Student: The target is a thioredoxin family protein from Campylobacter hepaticus: MVKVLGLGCISCKTLYVKLQKLIEELNLDVKLIYITDLKLIASYNITTMPILIINEKVICYGRIPNDEKLKEFVLNNIKK

The starting antibody Fv, numbered sequentially along each chain, is: VH: EVQLVQSGAEVKKPGESLRISCKGSGYGFTSRYVTWVRQMPGKGLEWMGRINPYYGKTNYSPSFQGHVTISADKSISTAYLQWSSLKASDTAMYYCARYYYGGDELWAYWGQGTLVTVSS VL: DIQMTQSPSSLSASVGDRVTITCRASQSIIFNLNWYQQKPGKAPKLLIYASSLLVSGVPSRFSGSGSGTDFTLTISSLQPEDFATYYCQQSYSLKLITFGQGTKVEIK

Here is the predicted structure of the unmutated complex.
């Protein structure tokens, strides 16, 4: 499960679109969801969005990784 | 520079078969989905389906499932749209399109279109 | 599947006018909406993706807004080269993409 937490900022939308395309192009069997619930977002005690979560782990926040780093994050964290 | 070059216009009769092509250039063609869009004369855009040329994975709009075949030959960076038996209602412009996300921007590349005329 | 409904089907406006086109999805698509411009005899051109993100090279007079089910394309000051048909397209379900029926913008 890949989650993007954000309130609709440019960076939040950009990260979501990049992940959507990456998942499709790599033929990955994972779900991507976008979370706007303010209480849930606040529970991470992270004040800078977007927040990228893969399999319940916070992977990065506050900025969008470059394309190669994002690919690494997804491939390394969707399984073992 | 990424380009999609489609095969030339076709004039056919009902019942004939046809395959049209969409040849891509540039990096990563085979790993990205190629999409086919129909536009009937004077009408809007209709998504027909897509293929990932590397994995061979396809998705079809229910309106076109069973009516057309989408295929690809990754060795020559080409996607195909094929009819086994054309109908007059297949008269339309057909576009291929490809999207690429890079440099924090979405890039959309469209072929020039292939006009297919099926006259009874 | 997700149906997209555009309004109006056509409009006439003068150079300099503010033009607004709306698009409604049959279910929430979050912000996954693209806008295209198509001139006669040409392939569609992507203007906006993710409801509001402007494609590089597209004039800043084009803007998009909305989330959920209701979306708007705005041309702040219509120019002669904006005479075209505009389509919305949901990108929420990449396995089954759907377009709106189009809005023809004619310059008076």
């Amino acid at each position: 499960m890949v989650k993007v937490l954000g309130l609709g900022c440019i960076s939040c939308k950009t990260l979501y679109v990049k992940l959507q395309k990456l998942i499709e192009e790599l033929n990955l069997d994972v779900k991507l969801i976008y979370i706007t619930d303010l209480k849930l977002i606040a529970s991470y005690n992270i004040t800078t969005m977007p927040i990228l979560i893969i399999n319940e782990k916070v992977i990065c926040y506050g900025r969008i990784p470059n394309d190669e780093k994002l690919k690494e994050f997804v491939l390394n964290n969707i399984k073992k | 520079e990424v380009q999609l070059v489609q095969s030339g216009a076709e004039v056919k009769k009902p019942g004939e078969s046809l395959r049209i092509s969409c040849k891509g250039s540039g990096y990563g063609f085979t790993s990205r989905y190629v999409t086919w869009v129909r536009q009937m004369p004077g009408k809007g855009l209709e998504w027909m389906g897509r293929i990932n040329p590397y994995y061979g994975k396809t998705n079809y709009s229910p309106s076109f499932q069973g009516h057309v075949t989408i295929s690809a030959d990754k060795s020559i960076s080409t996607a195909y749209l094929q009819w086994s038996s054309l109908k007059a209602s297949d008269t339309a412009m057909y576009y291929c399109a490809r999207y690429y996300y890079g440099g924090d921007e979405l890039w959309a590349y469209w072929g020039q279109g292939t006009l297919v005329t099926v006259s009874s | 599947d997700i149906q997209m409904t555009q309004s109006p089907s056509s409009l006439s406006a003068s150079v300099g006018d503010r033009v607004t086109i709306t698009c409604r999805a049959s279910q929430s698509i979050i912000f996954n909406l693209n806008w295209y411009q198509q001139k006669p005899g040409k392939a569609p051109k992507l203007l906006i993706y993710a409801s509001s993100l402007l494609v590089s090279g597209v004039p800043s007079r084009f803007s998009g807004s909305g989330s959920g089910t209701d979306f708007t394309l705005t041309i702040s000051s219509l120019q002669p080269e904006d005479f075209a048909t505009y389509y919305c397209q949901q990108s929420y379900s990449l396995k089954l993409i759907t377009f709106g029926q189009g809005t023809k913008v004619e310059i008076k």

Tutor: Every structure and every effect on binding here is computed rather than measured.

Student: The first trial pairs heavy-chain Y33F with light-chain N32S. Tyr33, in CDR-H1, rests against target Glu24, while Asn32, in CDR-L1, grazes target Tyr16 and Gln20. What happens?

Tutor: Predicted binding is essentially unchanged, so the starting design remains the current lead. Phe33 contacts target Glu24 and Glu25, and Ser32 still brushes Tyr16. The tyrosine's hydroxyl seems dispensable.

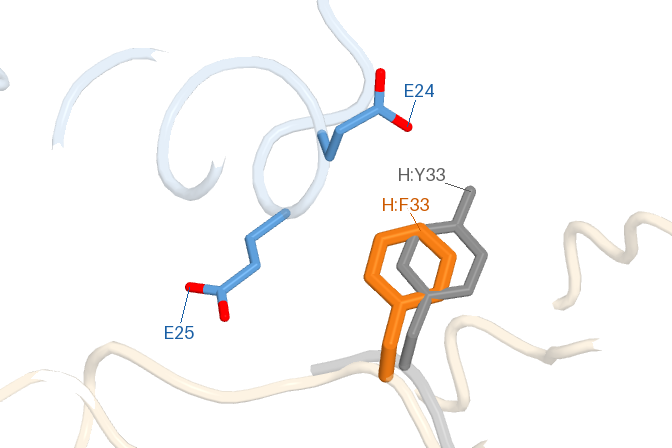
Heavy-chain Y33F beside target Glu24 and Glu25, with the old side chain gray, the new one orange and target residues blue. The close-ups each come from a single predicted structure, whose polar contacts are dashed; the text goes by what most predictions agree on, which may be fewer bonds.

Student: What about heavy-chain Y101W with light-chain S51Q? Tyr101, in CDR-H3, lies against target Thr14, Val17 and Lys18. Ser51, in CDR-L2, hydrogen-bonds to target Lys13.

Tutor: Computed binding holds about level, and neither edit is kept. Trp101 covers the same three residues and Gln51 preserves the hydrogen bond, though light-chain Ala50 loses its backbone bond to Lys13. Both replacements apparently do the old jobs.

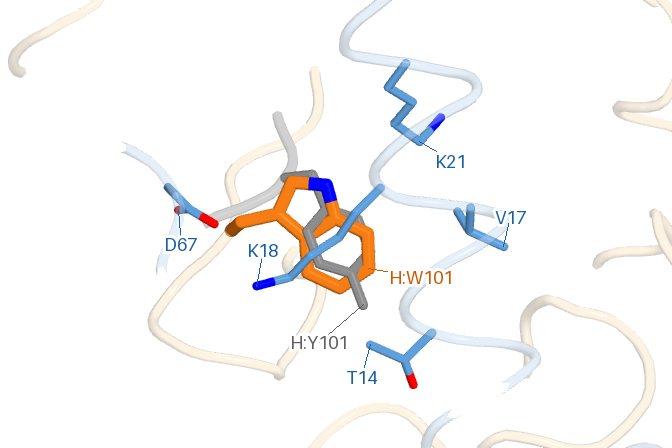
Heavy-chain Y101W with target Thr14, Val17 and Lys18.

Student: Suppose that same Tyr101 takes heavy-chain Y101E, alongside light-chain Y92D in CDR-L3, where Tyr92 just reaches target Gln20.

Tutor: Predicted binding is sharply reduced, and no reliable complex emerges. Glutamate might seem a partner for target Lys18, but this patch also offers Val17 and the lysine's hydrocarbon stem. Swapping two rings for acids may sacrifice too much nonpolar surface.

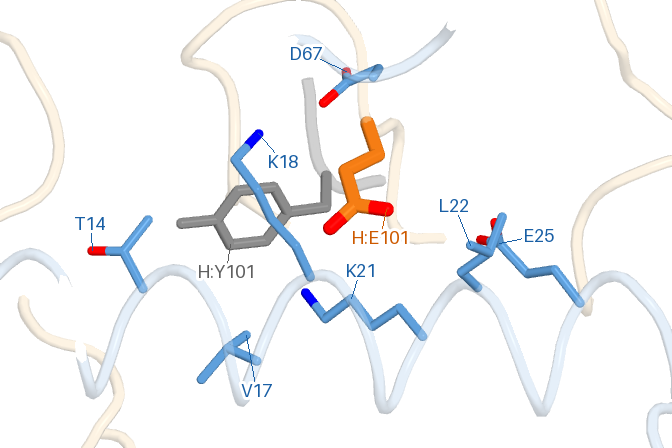
Heavy-chain Y101E near target Thr14, Val17, Lys18 and Lys21.

Student: Next come heavy-chain S31V and light-chain A50M. Ser31 skims target Glu25. Ala50 sits against target Lys13 and hydrogen-bonds to it through its backbone.

Tutor: The modelled interaction gets much weaker, with no dependable placement of the antibody. Methionine may crowd Lys13 where alanine fits closely, although the valine could also be responsible.

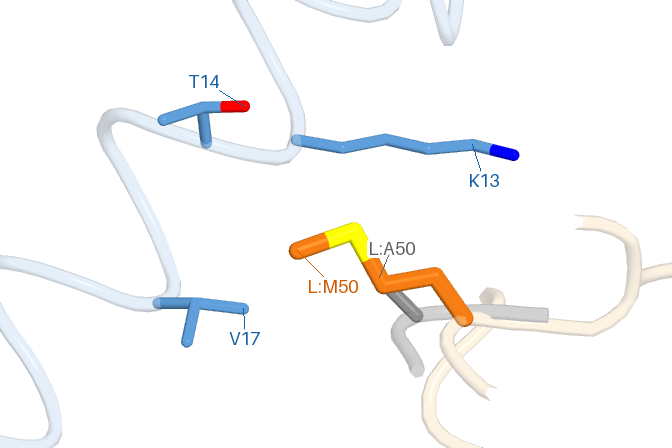
Light-chain A50M with target Lys13, Thr14 and Val17.

Student: And heavy-chain L106E with light-chain F31W? Leu106, in CDR-H3, has a glancing contact with target Lys21. Phe31, in CDR-L1, nestles among target Lys13, Tyr16 and Tyr34.

Tutor: Computed binding goes down steeply, leaving the arrangement uncertain. Tryptophan may be too large for that niche, or the new charge may unsettle CDR-H3.

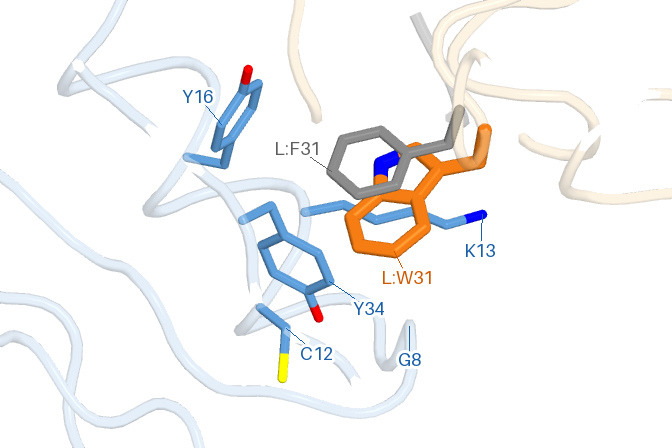
Light-chain F31W among target Lys13, Tyr16 and Tyr34.

Student: How does heavy-chain G103L fare with light-chain S51G? Gly103 is just within reach of target Asp67, and Ser51 has its hydrogen bond to target Lys13.

Tutor: Predicted binding is reduced. Neither new residue keeps a consistent contact with the target. Glycine has no side chain to bond with Lys13, and leucine may restrict a bend in CDR-H3 while adding no packing.

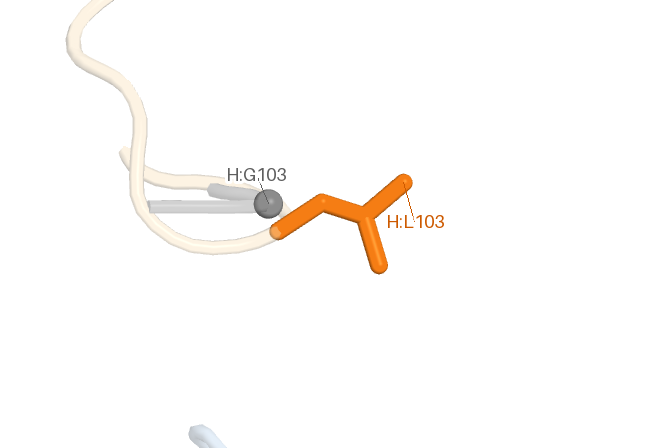
Heavy-chain G103L, with no target residue near enough to be drawn.

Student: Now take two light-chain edits, F31V and Y49L. Phe31 contacts target Lys13, Tyr16 and Tyr34, and the framework residue Tyr49 leans on target Val17.

Tutor: The modelled interaction becomes far weaker, and the binding position is unresolved. Both replacements are hydrophobic, but smaller and branched, so they probably cannot cover what the flat rings cover.

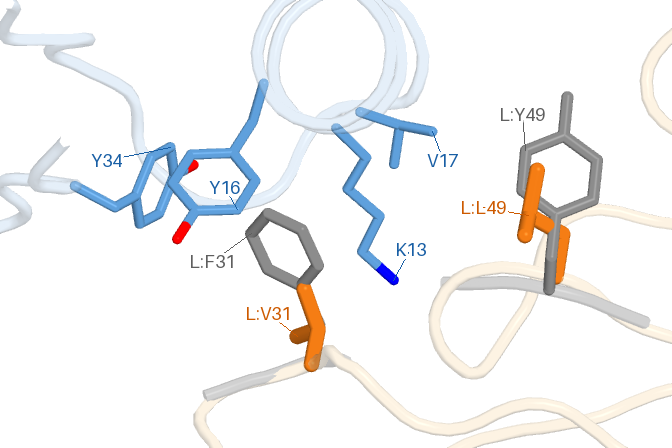
Light-chain F31V and Y49L, laid onto the earlier design's pose, with target Lys13, Tyr16, Val17 and Tyr34.

Student: What follows from light-chain S52L and Y92F? Ser52 is another hydrogen-bond partner of target Lys13, while Tyr92 only brushes target Gln20.

Tutor: A large drop in computed binding, without a trustworthy structure. Each edit removes a hydroxyl. Ser52's is the likelier loss, since leucine cannot bond to the lysine's charged tip, but the pair leaves that open.

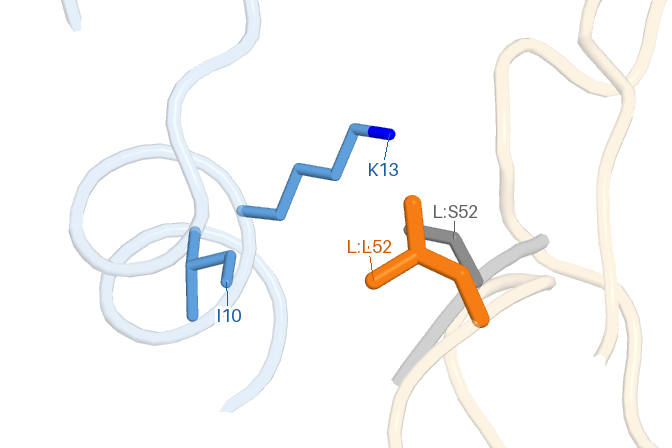
Light-chain S52L near target Ile10 and Lys13.

Student: Consider heavy-chain Y101T and G102Y. Tyr101 covers target Thr14, Val17 and Lys18, and Gly102 grazes target Asp67.

Tutor: Predicted binding stays about the same, and the pair is not adopted. Thr101 contacts target Lys18 and Lys21, Tyr102 finds no lasting partner, and the heavy-chain Gly103 backbone bonds to Lys18. A ring at 101 therefore seems optional, at least in this combination.

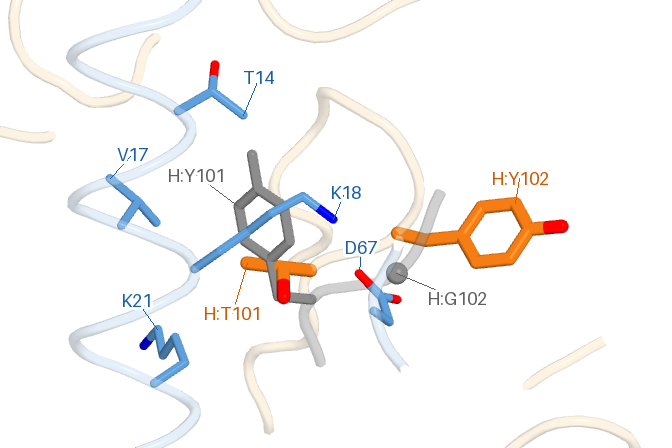
Heavy-chain Y101T and G102Y near target Val17, Lys18, Lys21 and Asp67.

Student: What does light-chain L53V do alone? Leu53, in CDR-L2, rests on target Ile10.

Tutor: Computed binding goes down. Val53 still reaches Ile10, but contacts shift elsewhere. Some form, while heavy-chain Asp104 loses its salt bridge to target Lys18, heavy-chain Tyr101 leaves target Val17, and light-chain Ile30 leaves target Tyr34. The shorter side chain may make the antibody sit differently.

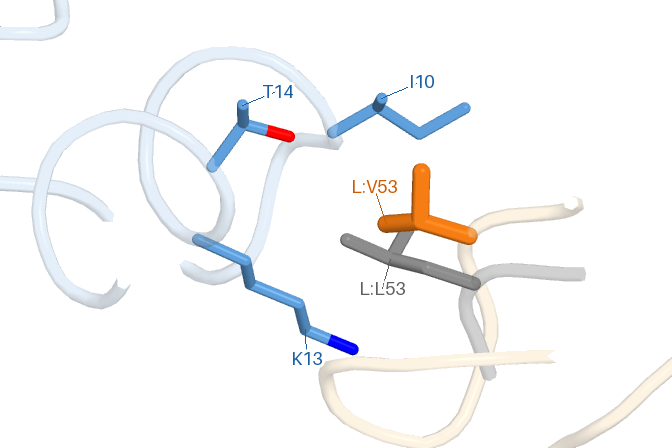
Light-chain L53V with target Ile10, Lys13 and Thr14.

Student: Then there is heavy-chain Y55D with light-chain S52T. Tyr55, in CDR-H2, lies across target Leu26 and Asn27, and Ser52 bonds to target Lys13.

Tutor: Predicted binding is greatly reduced, and no convincing complex forms. Aspartate gives up the ring and brings negative charge near target Glu24 and Glu25, a plausible cost. Threonine keeps a hydroxyl, but its extra methyl might also interfere.

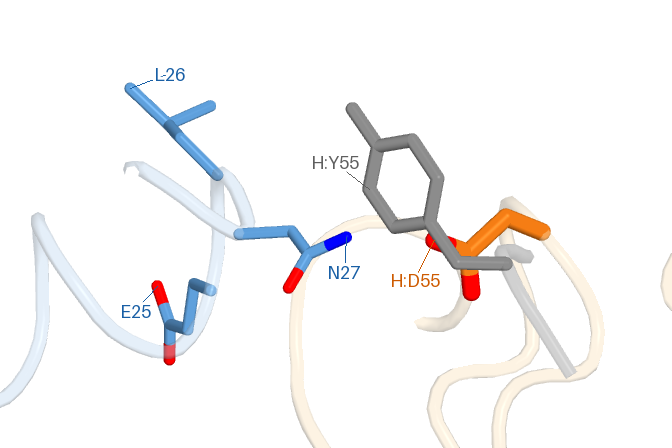
Heavy-chain Y55D near target Glu25, Leu26 and Asn27.

Student: How about heavy-chain Y33I with light-chain K95R? Tyr33 contacts target Glu24, while Lys95, in CDR-L3, has no regular target partner.

Tutor: The modelled interaction gets stronger, and this becomes the current lead. Arg95 lies against target Glu24, forms a salt bridge with it and hydrogen-bonds to the backbone of target Leu28. Ile33 only skims Glu24 and Glu25. Heavy-chain Asn52 gains a bond to the Glu24 backbone, though heavy-chain Asp104 loses its bridge to target Lys18. Arginine's broad tip can engage several partners, which probably helps, but the smaller residue at 33 may contribute too.

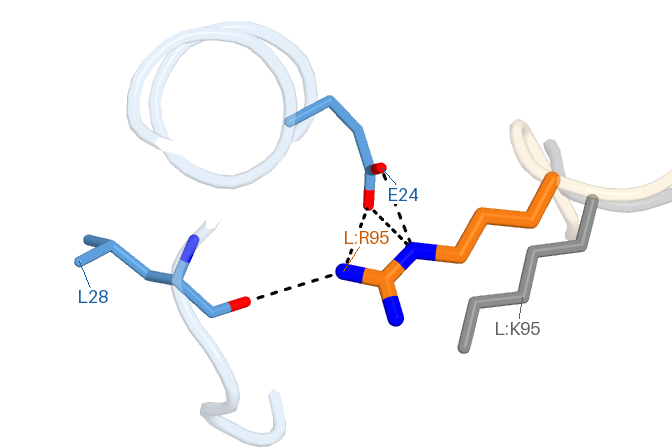
Light-chain K95R with target Glu24 and Leu28.

Student: On that background come heavy-chain R32P and Y101L. Arg32, which initially forms a salt bridge with target Glu25, now hardly reaches it. Tyr101 now lies against target Lys18, Lys21 and Glu25.

Tutor: Predicted binding is improved, and both edits join the current lead. Leu101 contacts target Val17, Lys18 and Lys21, and the heavy-chain Tyr99 backbone bonds to Lys21. Pro32 has no consistent contact. Leucine may suit the valine and lysine stems, and proline may stiffen CDR-H1, but their effects cannot be separated.

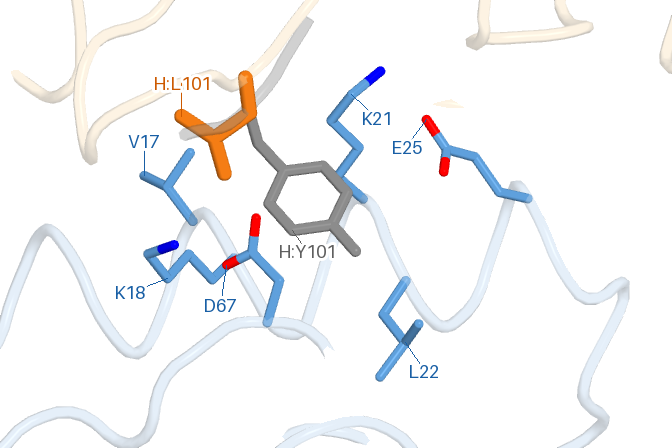
Heavy-chain Y101L among target Val17, Lys18 and Lys21.

Student: What about heavy-chain I33L and R50H? Ile33 now rests on target Glu24 and Glu25, and Arg50, in CDR-H2, forms a salt bridge with Glu24.

Tutor: Computed binding goes down, so the current lead stands. Both new residues touch Glu24, but that salt bridge disappears, as do heavy-chain Asp104's contacts with target Thr14 and Lys18. Histidine is shorter and mostly neutral, making it a likely poor substitute for arginine.

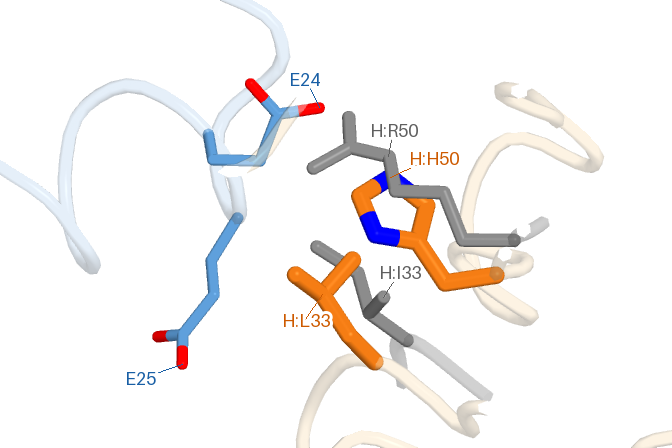
Heavy-chain I33L and R50H beside target Glu24 and Glu25.

Student: And heavy-chain Y55H with light-chain S51D? Tyr55 covers target Leu26 and Asn27 and now bonds to the Leu26 backbone. Ser51 bonds to target Lys13.

Tutor: The modelled interaction gets much weaker, with no reliable pose. Histidine may lack tyrosine's reach. Aspartate could in principle attract Lys13, so the contacts do not fully explain a loss this large.

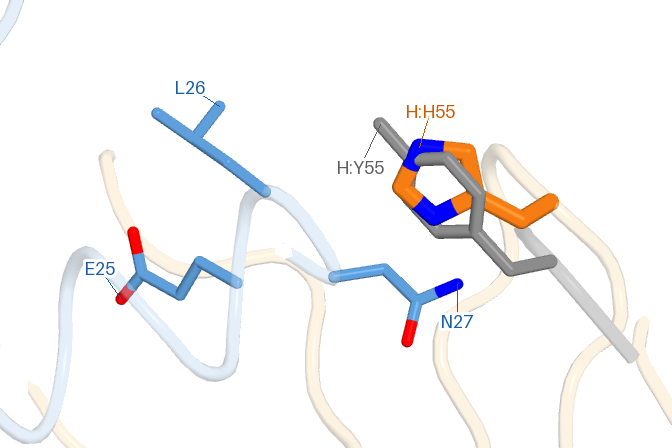
Heavy-chain Y55H near target Glu25, Leu26 and Asn27.

Student: What happens with heavy-chain L101F alone? Leu101 sits against target Val17, Lys18 and Lys21.

Tutor: Computed binding goes up, and the edit is kept. Phe101 contacts the same three residues, and heavy-chain Leu106 now packs against Lys21, although heavy-chain Tyr55 loses its backbone bond to target Leu26. The gain belongs to this edit, probably because the ring covers the patch more fully than leucine.

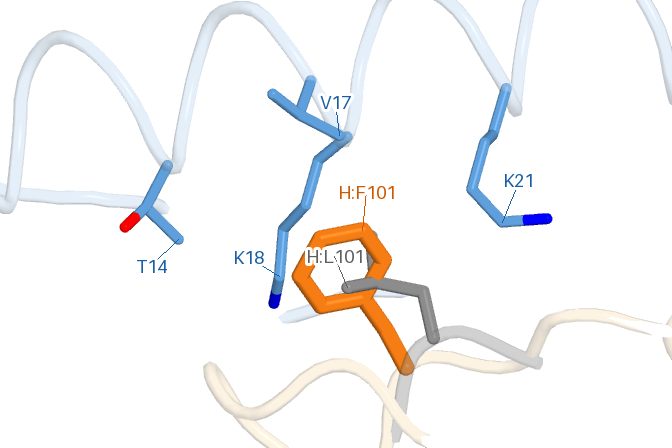
Heavy-chain L101F with target Thr14, Val17, Lys18 and Lys21.

Student: Which design is best overall?

Tutor: This last one, with heavy-chain R32P, Y33I and Y101F and light-chain K95R. Its predicted binding is greatly improved over the start, and its interface is confidently modelled.

Its sequence is: VH: EVQLVQSGAEVKKPGESLRISCKGSGYGFTSPIVTWVRQMPGKGLEWMGRINPYYGKTNYSPSFQGHVTISADKSISTAYLQWSSLKASDTAMYYCARYYFGGDELWAYWGQGTLVTVSS VL: DIQMTQSPSSLSASVGDRVTITCRASQSIIFNLNWYQQKPGKAPKLLIYASSLLVSGVPSRFSGSGSGTDFTLTISSLQPEDFATYYCQQSYSLRLITFGQGTKVEIK

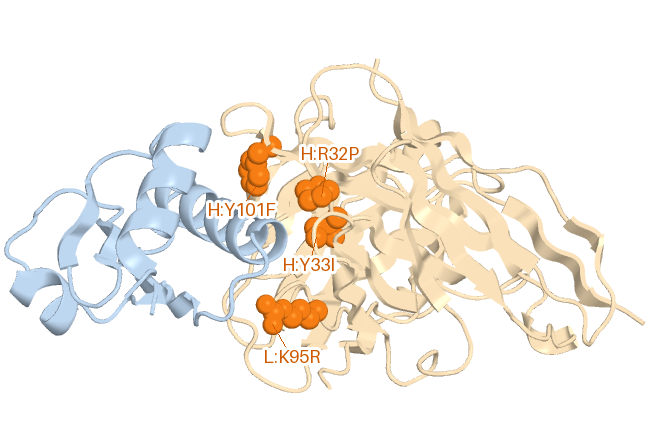
The whole final complex, with the target pale blue, the binder pale orange and side chains that differ from the start as orange spheres.

Student: So what does this target want from a binder?

Tutor: The predictions favor a grip along the helical stretch from target Ile10 to Leu26. At target Glu24, they favor arginines at heavy-chain 50 and light-chain 95, with heavy-chain Ile33 alongside. Over target Val17, Lys18 and Lys21, they favor nonpolar cover from heavy-chain 101, where phenylalanine beats leucine, with heavy-chain Asp104 pairing with Lys18.

Around target Lys13, they favor light-chain Ala50 and hydrogen-bonding side chains at 51 and 52, both serine in the best design. Light-chain Leu53 suits target Ile10, light-chain Phe31 fits against target Tyr16 and Tyr34, and heavy-chain Tyr55 covers target Leu26 and Asn27.

They disfavor shortening light-chain Leu53. Less certainly, since those edits come in pairs, they disfavor resizing light-chain Phe31, enlarging light-chain Ala50 or Ser52, and replacing heavy-chain Arg50 or Tyr55. Every pair that introduces an acid sharply reduces predicted binding, so a nearby target lysine is not reason enough to add one.